# Design review: a nanobody against a LysR-type helix-turn-helix domain

The starting design is a nanobody (VHH) that sits across helices of a bacterial HTH lysR-type domain-containing protein, using all three CDR loops and part of its framework. The structures and binding effects described here are a prediction model's plausible estimates, and none has been measured.

Target sequence: MNLAQINYFLALCEAGTFTGAAAICGISQQSLSAAIRRLEHELGRPLFNRGRPVRLSPLGEAVKPHFDAILREIDKVHQLSSEHITHSGNDQGREADPSDGVTCARR

Starting design: QVQLQESGGGLVQAGGSLRLSCAASGNTSSIDFDGWYRQAPGKEREFVASISRKGRKFYADSVKGRFTISRDNAKNTVYLQMNSLKPEDTAVYYCAVIELGGGESDGVDYYWGQGTQVTVSS

Numbering runs sequentially along each chain, not by an antibody scheme. The binder's Phe33, Phe47 and Phe58 cover a patch around target Ile24 and Cys25, and its Ser50 hydrogen bonds to the Ile24 backbone. Binder Ser52 hydrogen bonds to target Glu14, beside the binder's Arg56. In CDR3, Leu100 and Val108 make nonpolar contacts, while Asp106 forms a salt bridge with target Arg52. Each design is made from, and compared with, the best one so far, called the template.

## CDR2 and CDR3 against the target helices

The first design combines S50W and R56I. Ser50 bonds to the backbone of target Ile24, while Arg56 lies against target Leu10 and pairs with Glu14 and Asp68. Predicted binding is far weaker, and no reliable pose emerges. Tryptophan may be too large for the site and isoleucine cannot form salt bridges, so either could be responsible.

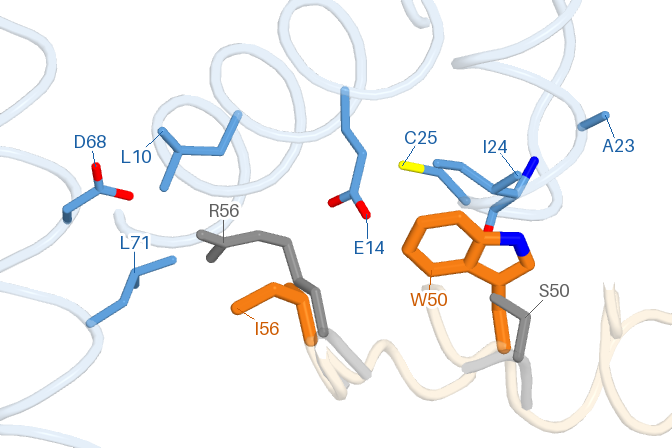
S50W and R56I laid onto the template's pose near target Leu10, Glu14, Ile24 and Asp68, with old side chains gray, new ones orange and target residues blue. In every panel, a dashed line is a polar contact in that particular model; the text counts only contacts that most of the models share.

T28I alters a CDR1 residue with no lasting contact, and L100V shortens a side chain resting on target Ala15 and Gly20. Predicted binding is about the same, so the template stays. In a shifted pose, Val100 keeps only Gly20, while binder Phe33 picks up Ala15 and perhaps compensates.

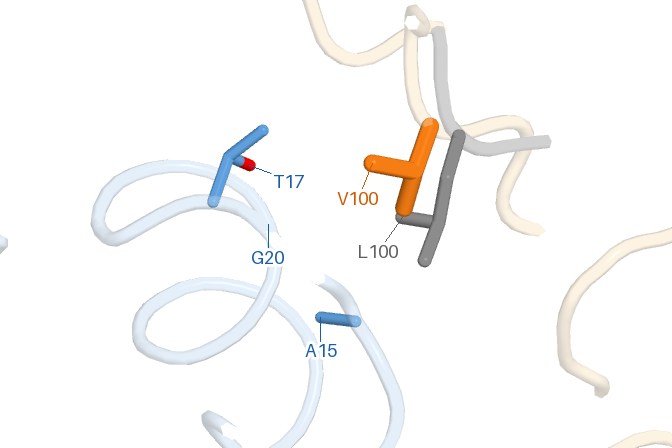
L100V beside target Ala15, Thr17 and Gly20.

Next come S105D and V108G in CDR3, where Ser105 has no regular partner and Val108 lies against target Thr19 and Ala23. The result is much weaker predicted binding, without a dependable pose. Glycine removes a nonpolar side chain and loosens the backbone, a plausible cause, although this pair cannot separate it from the added charge.

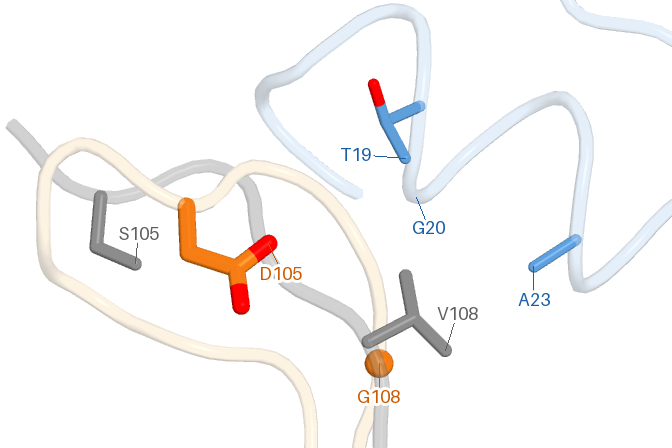
V108G and S105D laid onto the template's pose, with target Thr19, Gly20 and Ala23.

I31S in CDR1 and K57R in CDR2 change residues that make no stable contact with the target. Predicted binding is stronger, and both mutations enter the template. Neither Ser31 nor Arg57 gains a steady partner, so the contacts do not explain the improvement.

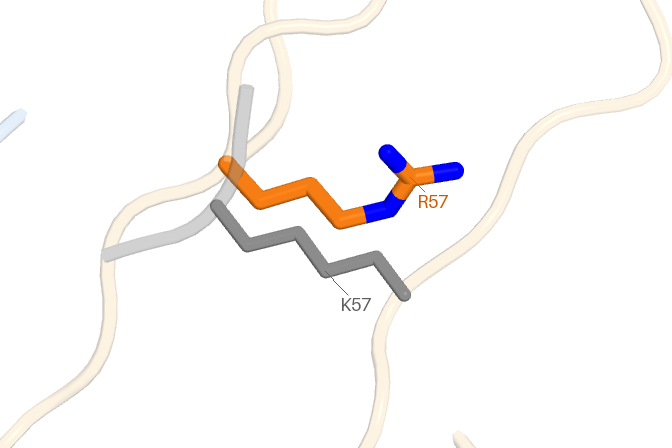
K57R, with no target residue close enough to be drawn.

E99R, L100I and G102I all fall in CDR3. Of the old residues, only Leu100 consistently touches the target, at Ala15 and Gly20. This design has stronger predicted binding and becomes the template. Ile100 keeps those contacts, Arg99 finds none, and Ile102 reaches target Arg52 and Pro53. The binder's Gly103 backbone now bonds to Arg52, and its Arg56 also rests against target Glu14. Extending the interface onto this target loop probably helps, though no mutation is tested alone.

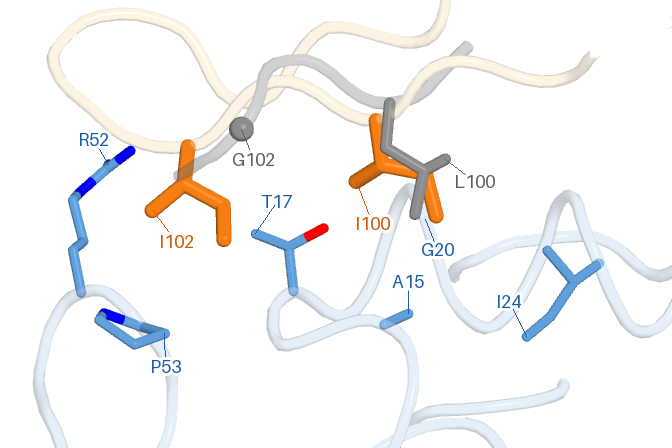
L100I and G102I with target Ala15, Gly20, Arg52 and Pro53.

## The CDR2 face and the CDR3 edge

K54S replaces a lysine that only grazes target Glu14. R56Y replaces the arginine that touches target Leu10 and pairs with Glu14 and Asp68, close to the like charge of Lys64. Predicted binding strengthens, and both are carried forward. The pose adjusts, with Ser54 hydrogen bonding to Glu14, and Tyr56 lying on Leu10 and Glu14 while bonding to Lys64 and Asp68. Neutral hydroxyls can both donate and accept hydrogen bonds, which likely suits this patch of mixed charge.

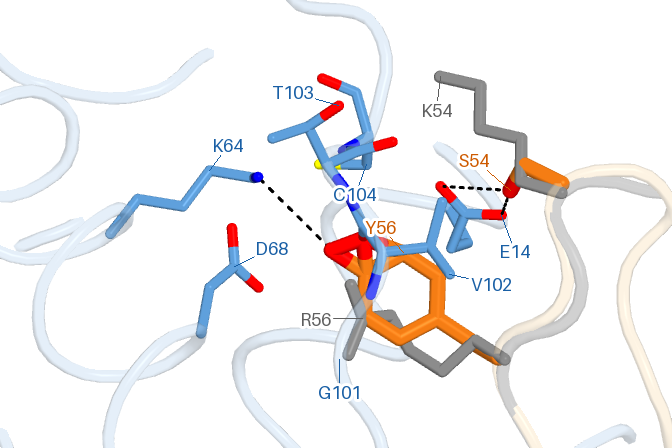
R56Y and K54S, with the old binder laid onto the new pose, near target Glu14, Lys64 and Asp68.

F58Y adds a hydroxyl to the ring covering target Ala11, Ile24 and Cys25, and Y59I changes a neighbor with no steady contact. Predicted binding is weaker. Tyr58 keeps its packing and bonds to the Ala11 backbone, but the binder moves: Ser50 no longer nestles against Ile24, and Tyr56 loses its bond to target Lys64. The new hydrogen bond apparently does not repay these losses.

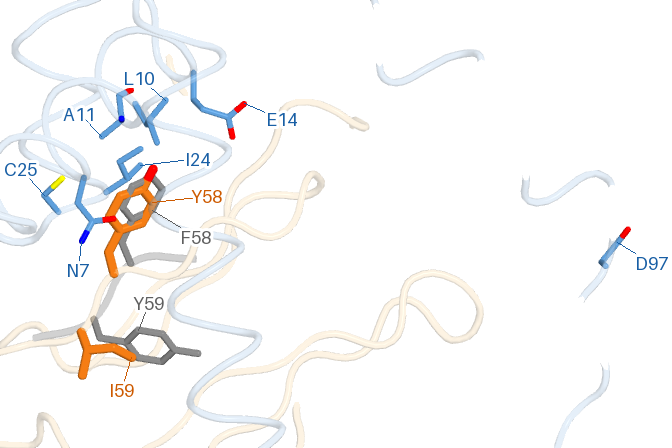
F58Y and Y59I near target Ala11, Ile24 and Cys25.

In the design with D34M and E104P, the original Asp34 has no consistent target contact and Glu104 just brushes target Arg52. Binding is predicted to weaken. The new residues engage the target no more than the old, but the pose changes and binder Asp106 loses its packing against Arg52. Either mutation might act indirectly through loop shape.

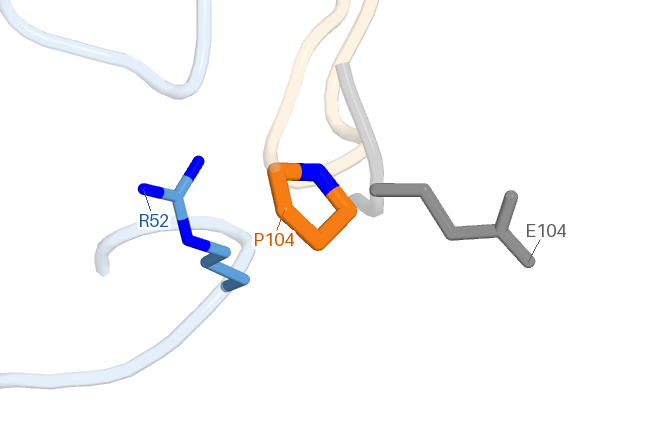
E104P and target Arg52, with the old binder laid onto the new pose.

S54F removes the serine that bonds to target Glu14, while G55P replaces the adjacent glycine, which has no partner. Weaker predicted binding follows. Phe54 only skims Glu14 and Asp68, and Pro55 stays uninvolved. As the binder shifts, its Arg53 pairs with Glu14 and Phe58 reaches target Asn7, but packing is lost between Phe33 and target Ala15 and between Ser50 and target Ile24. The missing hydroxyl and a stiffer turn could both contribute.

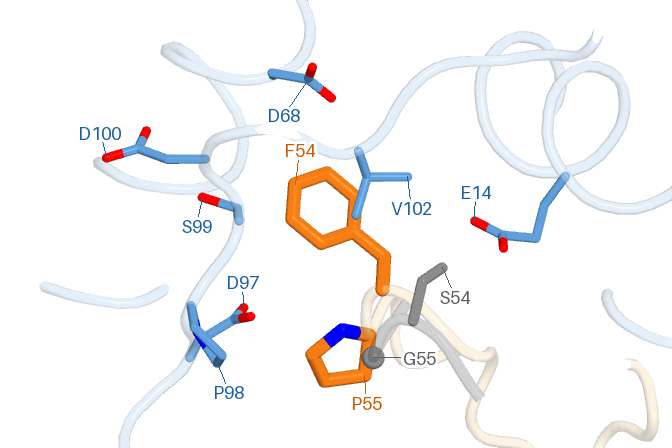
S54F and G55P with target Glu14, Asp68 and nearby tail residues.

Y56F deletes the hydroxyl that bonds to target Lys64 and Asp68, and E104D shortens a side chain at the fringe of target Arg52. Predicted binding becomes far weaker. Phe56 still covers Leu10 and Glu14 but makes no hydrogen bonds, and Asp104 has no stable contact. The altered pose also costs the binder its Phe33 contact with target Ala15, plus the Gly103 bond and Asp106 packing at Arg52. The hydroxyl looks important, although the CDR3 change may share the blame.

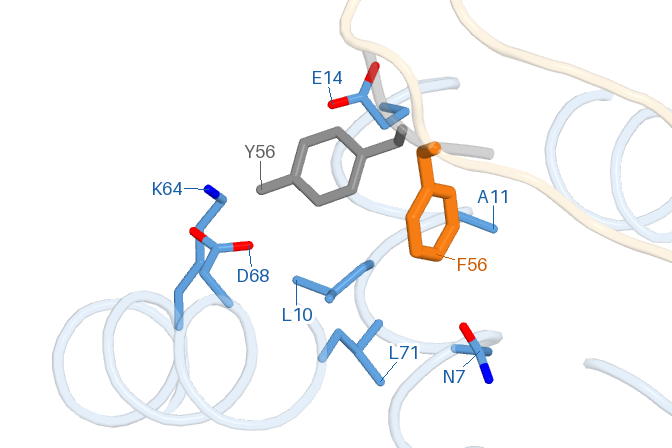
Y56F among target Leu10, Glu14, Lys64 and Asp68.

## The target's Arg52 loop, its tail and the rim

R53D reverses the charge of a binder residue with no lasting contact. D106L replaces the aspartate that lies against target Thr17 and forms a salt bridge with Arg52. Predicted binding is much weaker. Asp53 finds no partner, Leu106 keeps only Thr17, and binder Gly103 loses its bond to Arg52. The charge pair probably helps hold that arginine against CDR3.

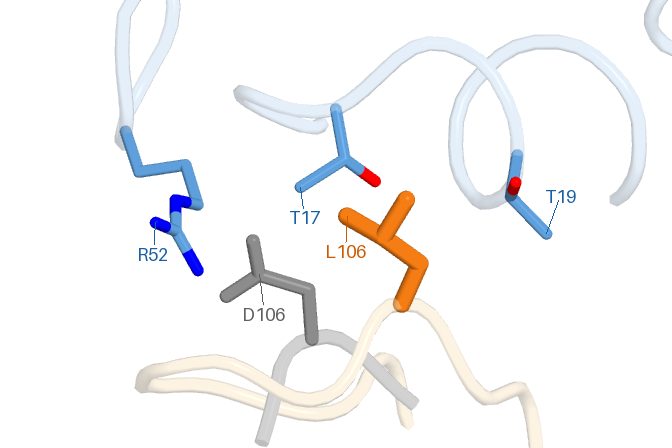
D106L with target Thr17, Thr19 and Arg52.

R53K and R57Y exchange two CDR2 arginines: Arg53 has no steady partner, and Arg57 brushes the target's tail from Gln92 to Asp97. The pair gives weaker predicted binding. Lys53 remains unengaged and Tyr57 reaches target Ala105, while binder Ser50 and Asp106 lose their packing on target Ile24 and Arg52, respectively. Contact with a probably flexible tail seems a poor trade.

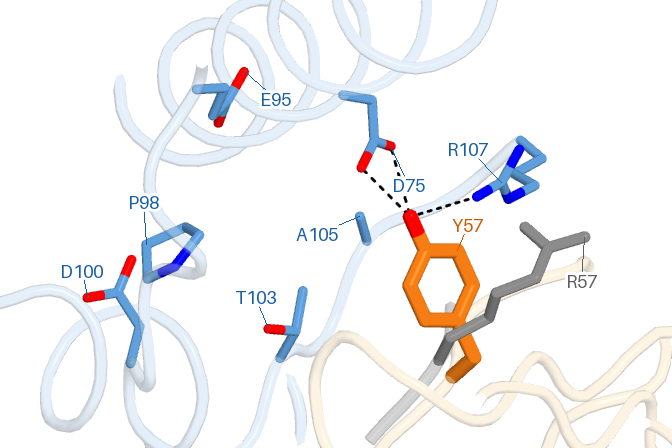
R57Y near target Asp75, Glu95, Pro98 and Ala105.

S29D and S30D put negative charges at CDR1 positions that lack regular target contacts. Predicted binding is essentially unchanged, and the template is kept. The pose moves, but neither aspartate engages the target, which may be why the charge is tolerated.

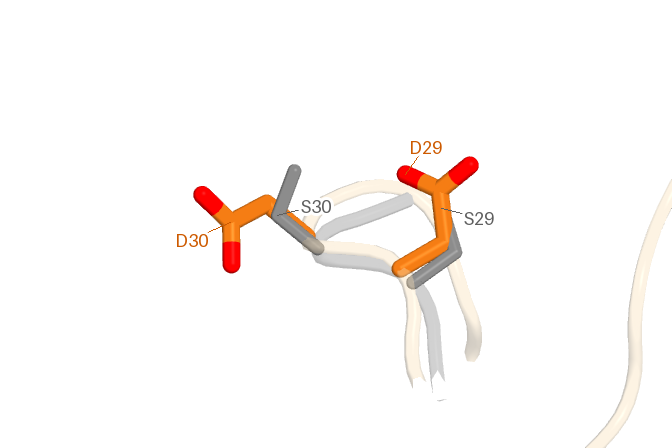
S29D and S30D, with no target residue near enough to be drawn.

## Around target Glu14 and Ile24

S54L replaces a hydrogen bond partner of target Glu14, and Y59T removes a ring with no steady contact. Binding is predicted to be far weaker. Leu54 rests on Glu14 and bonds to it through the backbone, and binder Arg53 also closes on Glu14, while Thr59 stays free. However, Phe33 leaves target Ala15, and Phe47 and Ser50 stop packing against target Ile24. The added contact at Glu14 appears to come at the expense of the nonpolar patch.

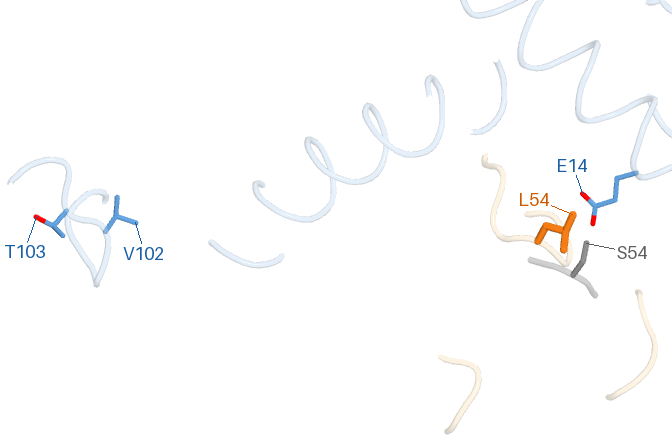
S54L with target Glu14, Val102 and Thr103.

Y56N and Y59K replace the tyrosine spanning target Leu10, Glu14, Lys64 and Asp68, along with the unengaged Tyr59. Predicted binding weakens. Asn56 touches and bonds to Glu14 alone, and Lys59 finds no partner. Binder Arg57 gains a salt bridge to target Asp75, while Gly103 loses its bond to target Arg52. Asparagine is polar but seemingly too short to do the tyrosine's job.

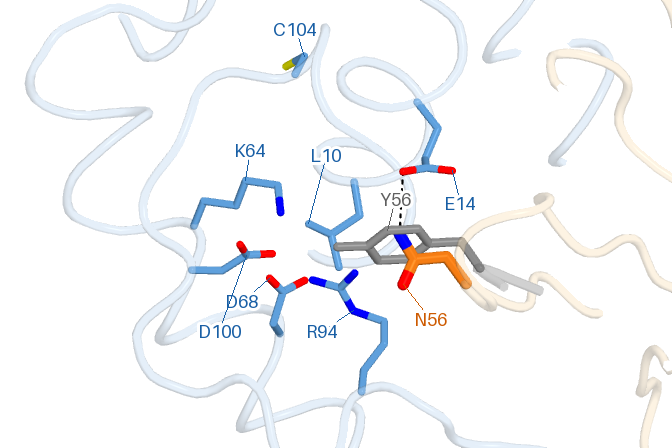
Y56N near target Leu10, Glu14, Lys64 and Asp68.

S50R and S52T enlarge the binder serines that bond to the target's Ile24 backbone and Glu14, respectively. Much weaker predicted binding results. Arg50 bonds to the backbones of Ala23 and Ile24, Thr52 keeps the Glu14 bond, and some new packing appears elsewhere. Yet the displaced binder loses the Phe33 contact with target Ala15, the Phe47 contact with Ile24 and the Tyr56 bond to Lys64. As with tryptophan earlier, bulk at position 50 may prevent close seating.

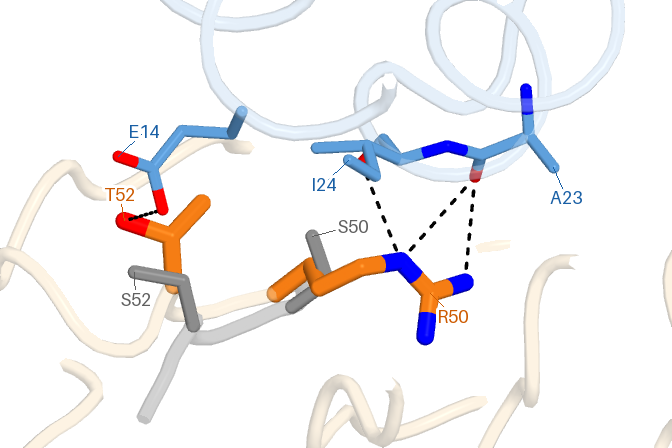
S50R and S52T with target Glu14, Ala23 and Ile24.

## CDR3 and the flanks of the interface

Y59E and Y110S remove two peripheral binder rings: Tyr59 has no stable contact, and Tyr110 only grazes target Ala23. Predicted binding is far weaker. Neither new residue engages the target. Binder Phe33 slides from target Glu14 and Ala15 to Ala23, and the CDR2 backbone bonds to Glu14. The tyrosines may support the binding loops, a role their target contacts would not reveal.

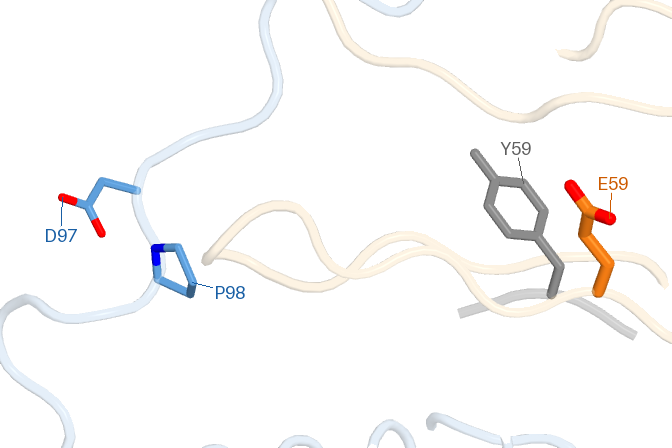
Y59E near target Asp97 and Pro98.

T28I, E104P and S105D bring together mutations from earlier designs. Among the old residues, only Glu104 approaches the target, lightly touching Arg52. Predicted binding holds about level, and the template stays. The pose shifts, with Pro104 similarly marginal and the others out of contact. This tolerance points toward V108G and D34M as the causes of the earlier losses, although the backgrounds differ.

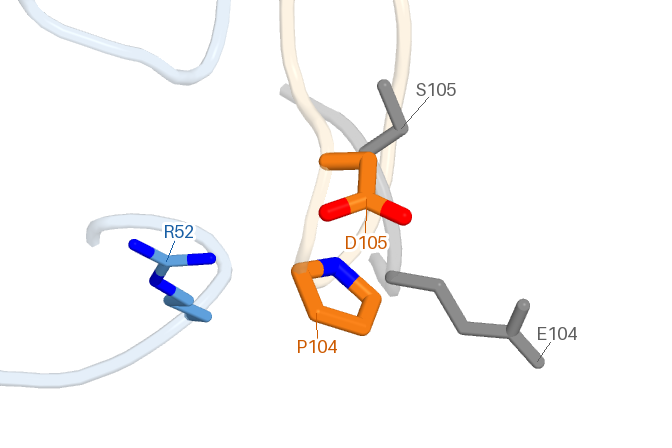
E104P and S105D beside target Arg52.

R57A trims the arginine that skims the target's tail, and I100H replaces the isoleucine on target Ala15 and Gly20. The design shows much weaker predicted binding. Ala57 has no lasting contact, and His100 keeps only Ala15. The binder also loses Phe33 packing at Ala15, Ser50 packing at Ile24 and the Gly103 bond to target Arg52. A polar ring probably fits here less well than an aliphatic side chain, though losing Arg57 may also matter.

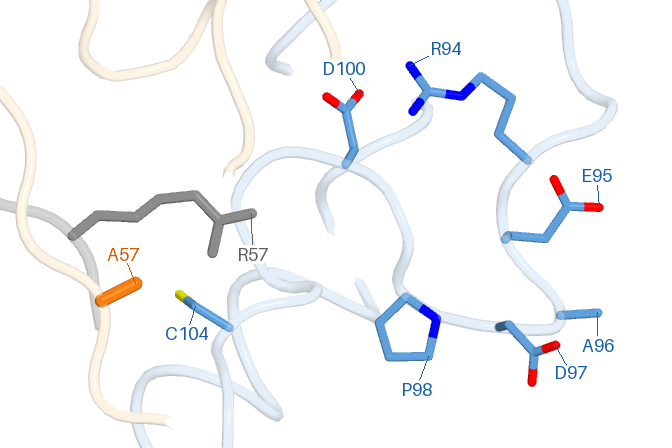
R57A near the target's tail, including Arg94, Glu95 and Asp97.

## The whole interface

The best design overall is the template completed by K54S and R56Y, which also carries I31S, K57R, E99R, L100I and G102I. Its predicted binding is far stronger than the starting design's, and its interface is modelled with confidence.

Final design: QVQLQESGGGLVQAGGSLRLSCAASGNTSSSDFDGWYRQAPGKEREFVASISRSGYRFYADSVKGRFTISRDNAKNTVYLQMNSLKPEDTAVYYCAVIRIGIGESDGVDYYWGQGTQVTVSS

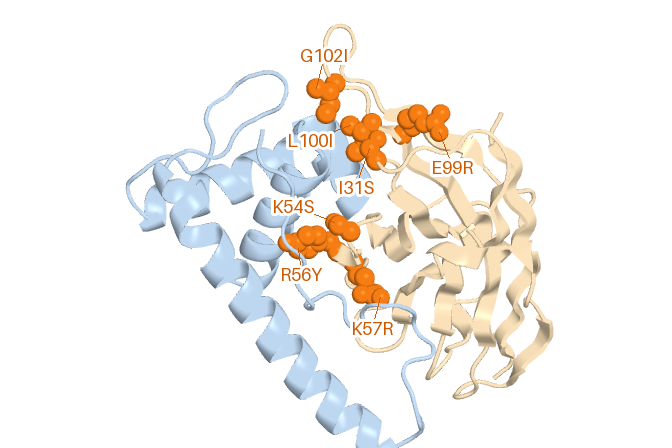
The final complex, with the target pale blue, the binder pale orange and side chains that differ from the start as orange spheres.

The predictions favor a binder that covers target Ile24 and its neighbors with Phe33, Phe47 and Phe58, keeping a small serine at position 50. Around target Glu14, Lys64 and Asp68, they favor neutral hydroxyl groups: serines at binder positions 52 and 54 and tyrosine at 56. In CDR3, they favor aliphatic side chains at 100, 102 and 108, with Asp106 and the Gly103 backbone holding target Arg52.

Because the mutations come in groups, these preferences remain inferences. The predictions argue against bulk at binder position 50, large nonpolar residues at 54, a polar ring at 100, and removal of the Tyr56 hydroxyl, Asp106 charge or Val108 side chain. Tyr59 and Arg57 also seem worth keeping, since every design that replaces either has weaker predicted binding, whereas positions 28 to 30 appear tolerant. Above all, they disfavor gaining a new contact at the cost of the packing on target Ala15 and Ile24.